A binder to this site on SdhE, an FAD assembly factor from a Gammaproteobacteria bacterium, faces a mixed chemical surface. Aromatic and aliphatic side chains lie among charged ones on helices flanked by loops, so the problem is to cover nonpolar surface without stripping water from charges that find no partner.

Target sequence: MAGTGSAGAAAEAQAGSPGGAGLDPEGRRLLWRCRRGMKELDVLLERFAREHLALASSEQRRTFDRFLDLPDPLLADYLLGQVTPPEPELARLACRISGRLPGGMI

Starting nanobody (VHH) sequence: QVQLVESGGGSVQAGGSLRLSCAASGKNVRLLSMGWFRQAPGKEREGVAALELFFENTYYADSVKGRFTVSLDNAKNTVYLQMNSLKPEDTALYYCAALSRPSTELLLSGAYDYWGQGTQVTVSA

Co-folded model of the target and the binder:
Amino acid sequence: MAGTGSAGAAAEAQAGSPGGAGLDPEGRRLLWRCRRGMKELDVLLERFAREHLALASSEQRRTFDRFLDLPDPLLADYLLGQVTPPEPELARLACRISGRLPGGMI
Amino acid sequence: QVQLVESGGGSVQAGGSLRLSCAASGKNVRLLSMGWFRQAPGKEREGVAALELFFENTYYADSVKGRFTVSLDNAKNTVYLQMNSLKPEDTALYYCAALSRPSTELLLSGAYDYWGQGTQVTVSA
């Protein structure tokens, strides 16, 4: 579950380029994949990618990549329709992308 | 507006332990990370530990690795700092901070949007 500390090295990028600007090429590719053409999905997926991908471990990024391989109707069911993915790692990811984070909208 | 309330500070002899708590409350703010900072008299505030809230990845200053542990209680919107093997040089005012915008520099104070009032930790020789 715990990620590597690789994301902590981007101080200079954070100072001048907030959001997705601190992402490496793999992170930027994942951000691009978040644009599904359905506004409600795009909002959730892009927000997650911009807010959290820079700090994700390689394993966490691979799990997100697999999630994005799902067809848009399934992504909508999992993120908007309260359907739970059968695979536990995807279920946890969908729950967190669609749900409130601790201290989020408090 | 986010309010951060630290507790758990106090006095302890070297080698002892303390656990700090930081409870977060407020409305309509997405928090992305929480961190612990400290400032000793005459010194600059320095990052101690941080926790990214989505994946729960943790980050520590080299001076505290192996001795301090940051953790999260999602149900209580509370972050803890467990401080073991305390040394006199750990004496400082400890602050909780929270971040609502993306950052990869979680131990830099300039990244943080919200700050608590601090809780004093005093470690006597």

Numbering is sequential along each chain and follows no antibody scheme. All structures and effects on binding are computed, and are plausible estimates rather than measurements. Each trial edits the baseline, the best design so far.

## Trial 1

Asn28Thr in CDR1 with Ser103Ala in CDR3 leaves computed binding about the same. Binder position 28 gives up a marginal contact with target Ile106, while position 103 grazes target Leu55 with either side chain. Neither original residue appears to contribute much, and the baseline stays.

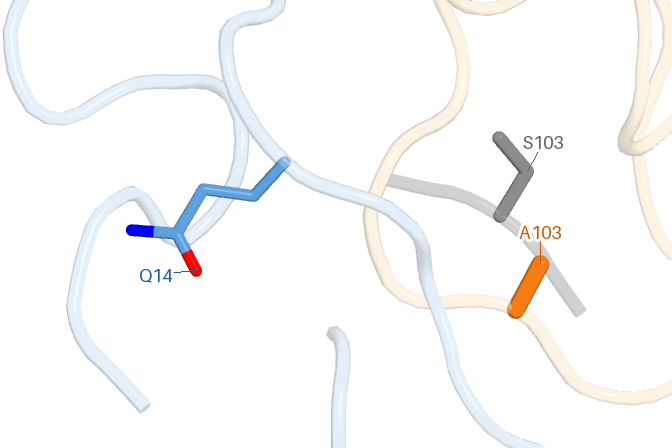
Ser103Ala with target Gln14, showing the old side chain in gray, the new one in orange and the target in blue. In every panel, a dashed line is a polar contact in that particular model; a bond that most other predictions lack is treated as absent in the text.

## Trial 2

Asn28Phe with the CDR2 edit Phe55Trp is predicted to improve binding. The tryptophan retains the contacts with target Phe48, His52, Ala56 and Gln60, reaches target Leu93, and hydrogen-bonds to the backbone of target His52. Binder position 28 remains peripheral, so the larger ring and its NH donor are the likelier explanation, although the edits are not separated. Both enter the baseline.

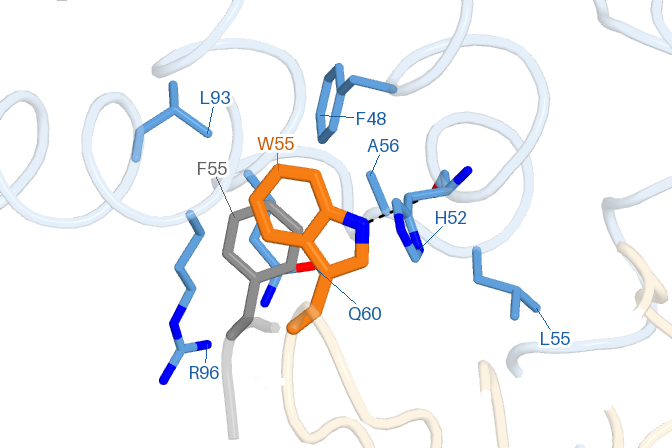
Phe55Trp among target Phe48, His52, Ala56, Gln60 and Leu93.

## Trial 3

With Gly26Leu and Leu32Asp in CDR1, computed binding goes down sharply. Binder Leu26 meets target Met105, but position 32 stops packing against target Glu51, the pose shifts, and binder Leu31 leaves target Ile106. Repulsion between the new aspartate and target Glu51 may contribute. Neither edit is kept.

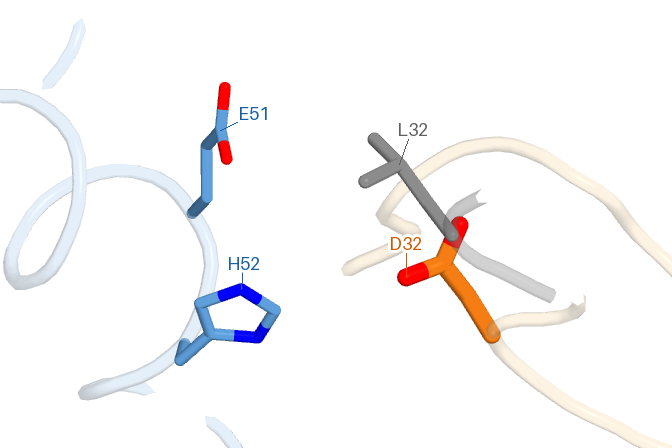
Leu32Asp with target Glu51 and His52.

## Trial 4

Gly26Ser with Tyr59Asn is computed to be unfavorable and is discarded. Binder position 26 trades a glancing contact with target Ile106 for one with Met105. Target Leu55 loses both the light touch of CDR2 Tyr59 and the packing of CDR3 Leu106, which may leave its nonpolar side chain less well covered.

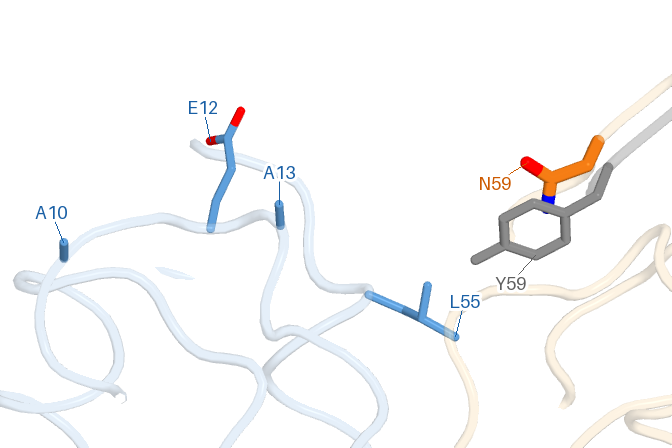
Tyr59Asn with target Ala10, Glu12, Ala13 and Leu55.

## Trial 5

The Leu32Ile and Pro102Leu variant is expected to be a far weaker binder. In the baseline, which stands, these CDR1 and CDR3 residues both rest against target Glu51. The variant cannot be placed reliably on the target, so there are no new contacts to explain the loss.

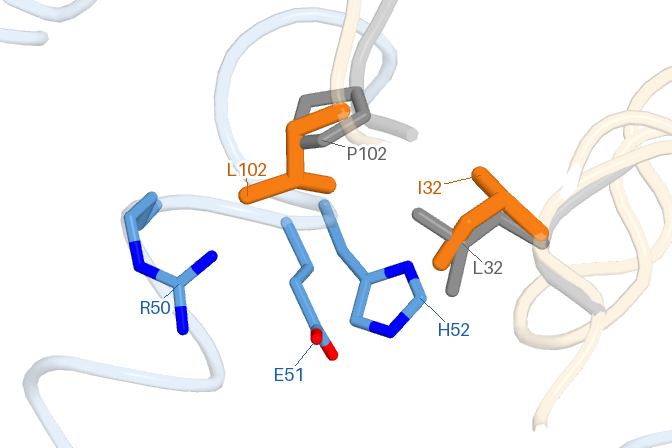
Pro102Leu and Leu32Ile overlaid on the baseline pose, with target Arg50, Glu51 and His52.

## Trial 6

Leu53His and Tyr59Lys, both in CDR2, are predicted to impair binding and are dropped. Binder His53 preserves the packing against target Met105 and adds a backbone hydrogen bond to target Arg96, whereas binder Lys59 has no lasting partner. The contacts explain little, but removal of the tyrosine is shared with trial 4.

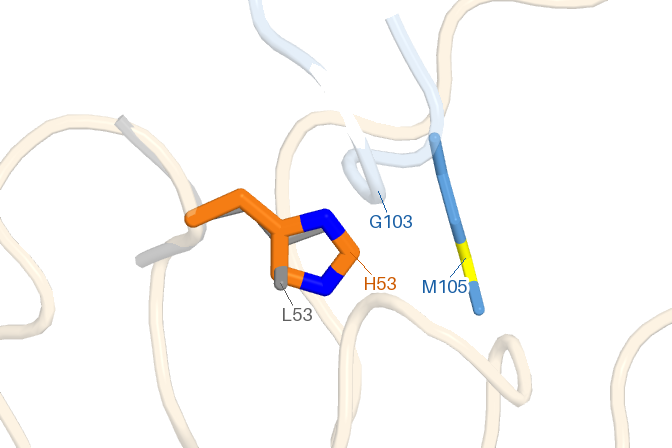
Leu53His beside target Gly103 and Met105.

## Trial 7

With Glu52Leu and Trp55Asn, the nanobody is predicted to bind far more weakly. In the baseline, binder Glu52 hydrogen-bonds to target His52 and lies against target Leu55, while binder Trp55 covers the patch around target Phe48. The variant has no dependable pose and is set aside. A small amide probably cannot replace the indole, though the lost glutamate may also matter.

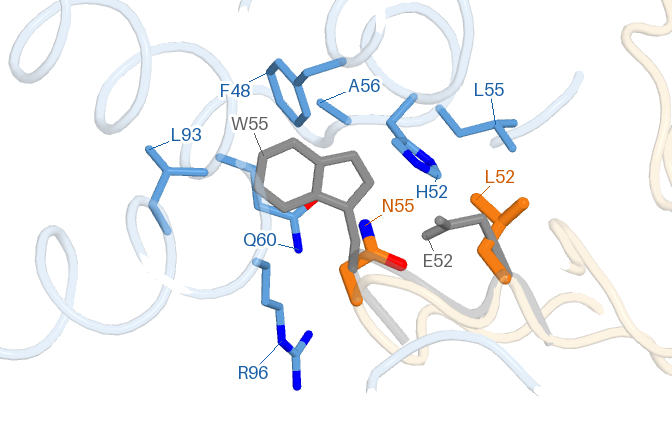
Trp55Asn and Glu52Leu overlaid on the baseline pose, with target Phe48, His52, Leu55 and Leu93.

## Trial 8

Leu31Ser with Pro102Tyr is computed to be strongly unfavorable. The edits replace a CDR1 leucine lying against target Met105 and Ile106 and a CDR3 proline lying against target Glu51, and no reliable arrangement of the complex emerges. Lost hydrophobic contact, added bulk or both could be responsible. The baseline is unchanged.

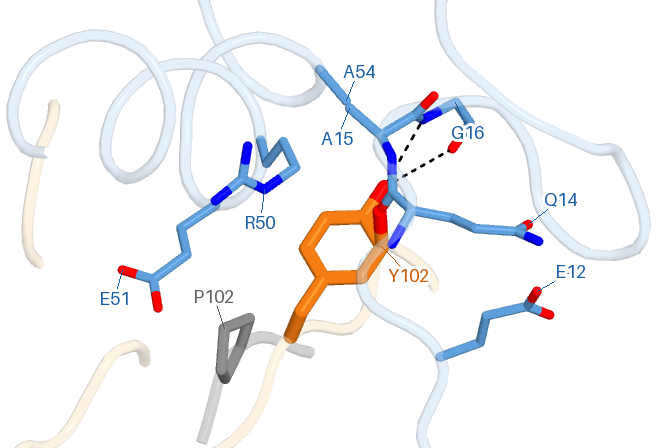
Pro102Tyr with target Arg50, Glu51 and Ala54.

## Trial 9

Leu31Asp and Gly110Asp are predicted to impair binding severely, and neither is retained. The pose moves, and binder Asp31 only brushes target His52, where leucine had covered target Met105 and Ile106. CDR3 position 110 has no persistent contact before or after. Together with trial 8, this suggests that polar side chains suit this nonpolar target loop poorly.

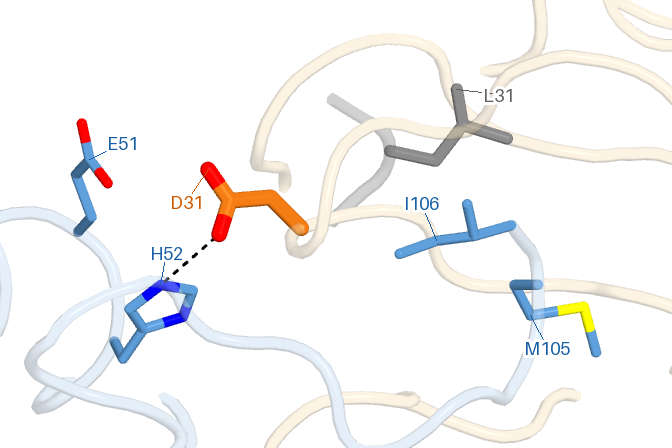
Leu31Asp with target Glu51, His52, Met105 and Ile106.

## Trial 10

After Trp55Phe and Glu56Gly, computed binding goes down. Phenylalanine gives up target Leu93 and the hydrogen bond to the backbone of target His52, and glycine removes a salt bridge to target Arg96. Either loss could account for the result, and the baseline keeps both of its residues.

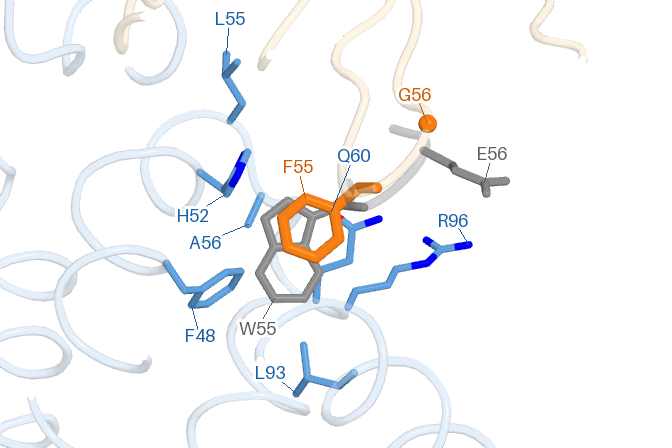
Trp55Phe and Glu56Gly with target Phe48, His52, Leu93 and Arg96.

## Trial 11

Leu32Arg with Pro102Ile is computed to be roughly neutral and is not adopted. Binder Ile102 maintains the packing against target Glu51, while binder Arg32 makes no stable contact. In a shifted pose, the salt bridge to target Arg96 disappears, perhaps offset by a new hydrogen bond between the backbones of binder Leu31 and target Met105. Neither replaced residue seems indispensable.

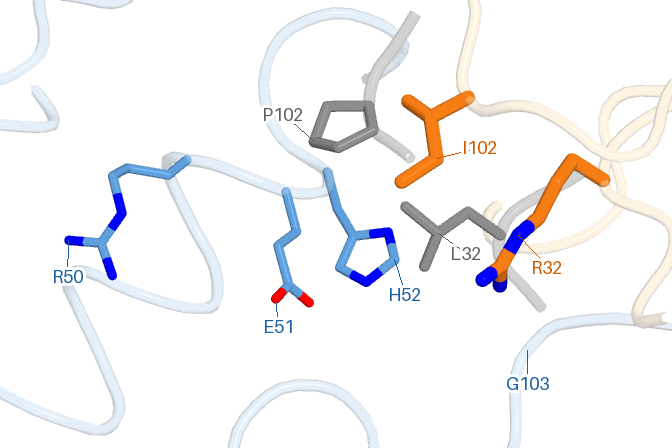
Pro102Ile and Leu32Arg with target Arg50, Glu51, His52 and Gly103.

## Trial 12

The Glu52Asp and Leu107Phe variant is predicted to bind more tightly and becomes the baseline. Binder Asp52 stays against target Leu55 but lacks the hydrogen bond to target His52, and CDR3 position 107 has no steady partner in either form. Elsewhere, binder Arg30 and Thr104 gain packing against target Arg47 and Ala54, respectively. The benefit may therefore be indirect, through settling of the loops.

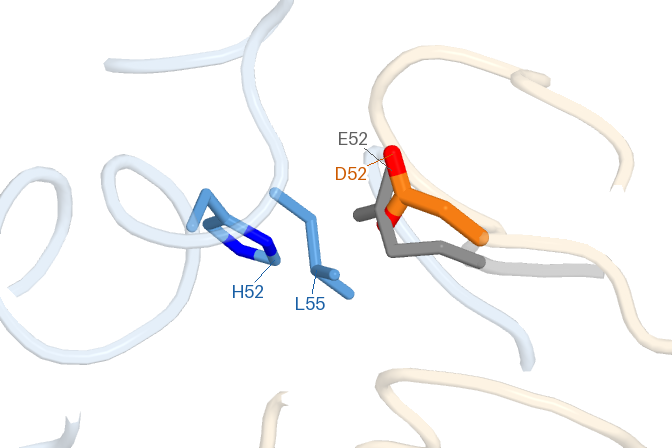
Glu52Asp beside target His52 and Leu55.

## Trial 13

Leu32Met and Glu105Arg make little difference to computed binding, so the baseline holds. Binder position 32 moves from target Glu51 to His52, and position 105, previously unengaged, reaches target Ala15. These contacts may be balanced by losses, including the salt bridge from binder Arg30 to target Glu51.

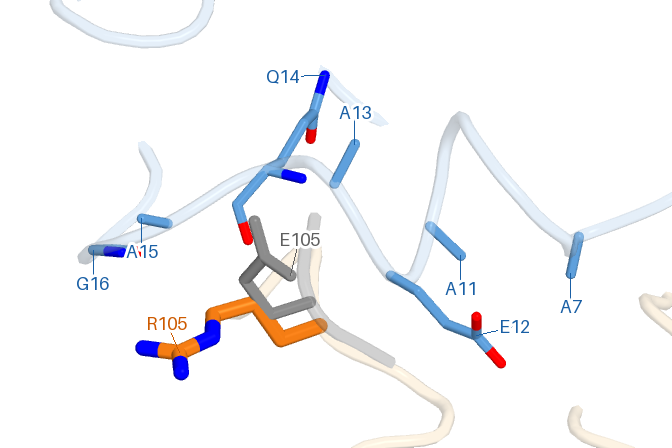
Glu105Arg with target Ala7 and the stretch from Ala11 to Gly16.

## Trial 14

With Glu56Asn and Phe107Met, the design is expected to be a weaker binder and is not kept. The neutral amide cannot sustain the salt bridge to target Arg96. Binder Met107 gains contact with target Leu55, but the pose shifts and binder Thr104 and Leu106 both leave that residue. The cost could come from the lost charge or the disturbed CDR3 packing.

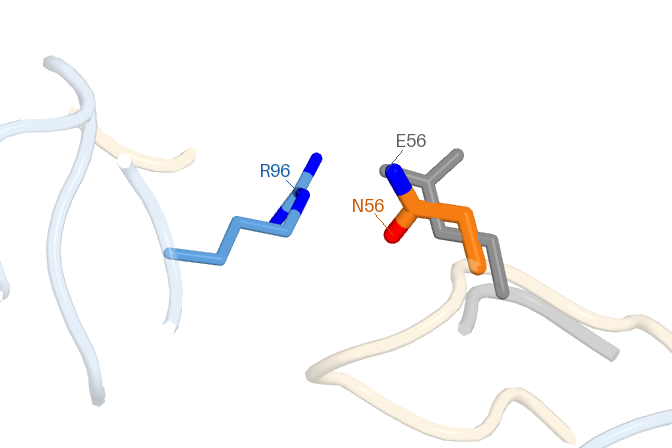
Glu56Asn with target Arg96.

## Trial 15

The CDR3 edits Leu106Tyr and Leu108Phe are computed to be highly unfavorable and are discarded. Binder Tyr106 merely skims target Leu55, where leucine had packed, and position 108 still lacks a regular contact. The pose changes, and binder Asn57 loses its hydrogen bond to the backbone of target Leu55. The aromatic rings may be too bulky for the earlier arrangement.

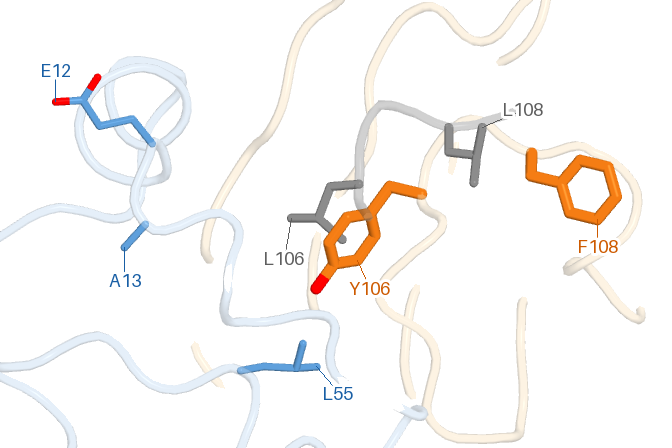
Leu106Tyr and Leu108Phe with target Glu12, Ala13 and Leu55.

## Trial 16

With Ser33Val and Phe54Leu, computed binding goes up, and both edits join the baseline. Binder Leu54 keeps target Phe48, His52 and Arg96, but gives up target Leu93 and Gly103 and its backbone hydrogen bonds. Binder position 33 still only grazes target Leu55. Target Arg96 loses its salt bridge to binder Glu56 and gains packing from binder Trp55. The smaller leucine may let the tryptophan seat better, though the contacts do not fully explain the gain.

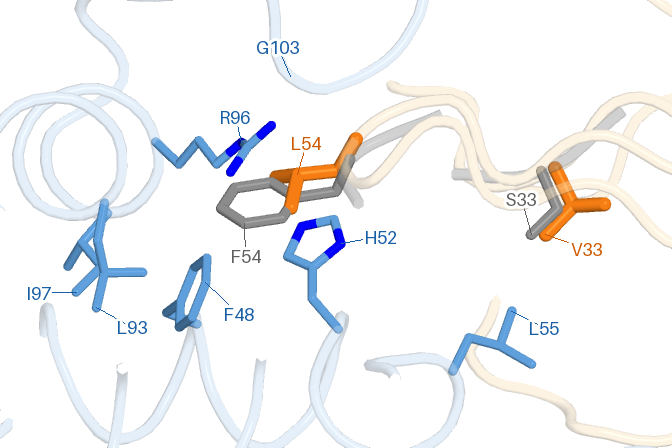
Phe54Leu and Ser33Val with target Phe48, His52, Leu55, Leu93 and Arg96.

## What the predictions favor

The best design is that of trial 16, carrying Asn28Phe, Ser33Val, Glu52Asp, Phe54Leu, Phe55Trp and Leu107Phe. It is predicted to bind far more tightly than the starting nanobody, and its interface is modelled with moderate confidence.

Final sequence: QVQLVESGGGSVQAGGSLRLSCAASGKFVRLLVMGWFRQAPGKEREGVAALDLLWENTYYADSVKGRFTVSLDNAKNTVYLQMNSLKPEDTALYYCAALSRPSTELFLSGAYDYWGQGTQVTVSA

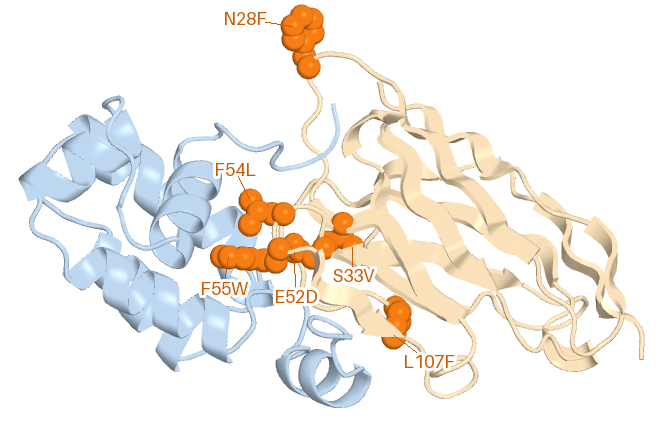
The final complex, with the target pale blue, the binder pale orange and side chains that differ from the start as orange spheres.

Because all edits come in pairs, preferences at single positions are inferences. The predictions favor a hydrophobic CDR2 core over target Phe48, His52, Leu93 and Arg96. Binder position 55 does best with tryptophan, which combines a broad ring with a hydrogen-bond donor, and leucine suffices at 54. Target Leu55 forms a second center, with binder Asp52 and Leu106 packed against it and binder Asn57 and Tyr59 hydrogen-bonded to its backbone. Target Met105 takes nonpolar cover from binder Leu31, Met34 and Leu53, while binder Arg30 and Pro102 meet target Glu51.

On the binder, the predictions disfavor polar residues at 31, aspartate at 32, smaller side chains at 55, replacement of Gly26 or Tyr59, and paired aromatics at 106 and 108. They favor retaining Glu56, although its salt bridge appears dispensable. Position 102 tolerates isoleucine in one pairing, whereas leucine and tyrosine there accompany large losses in predicted binding.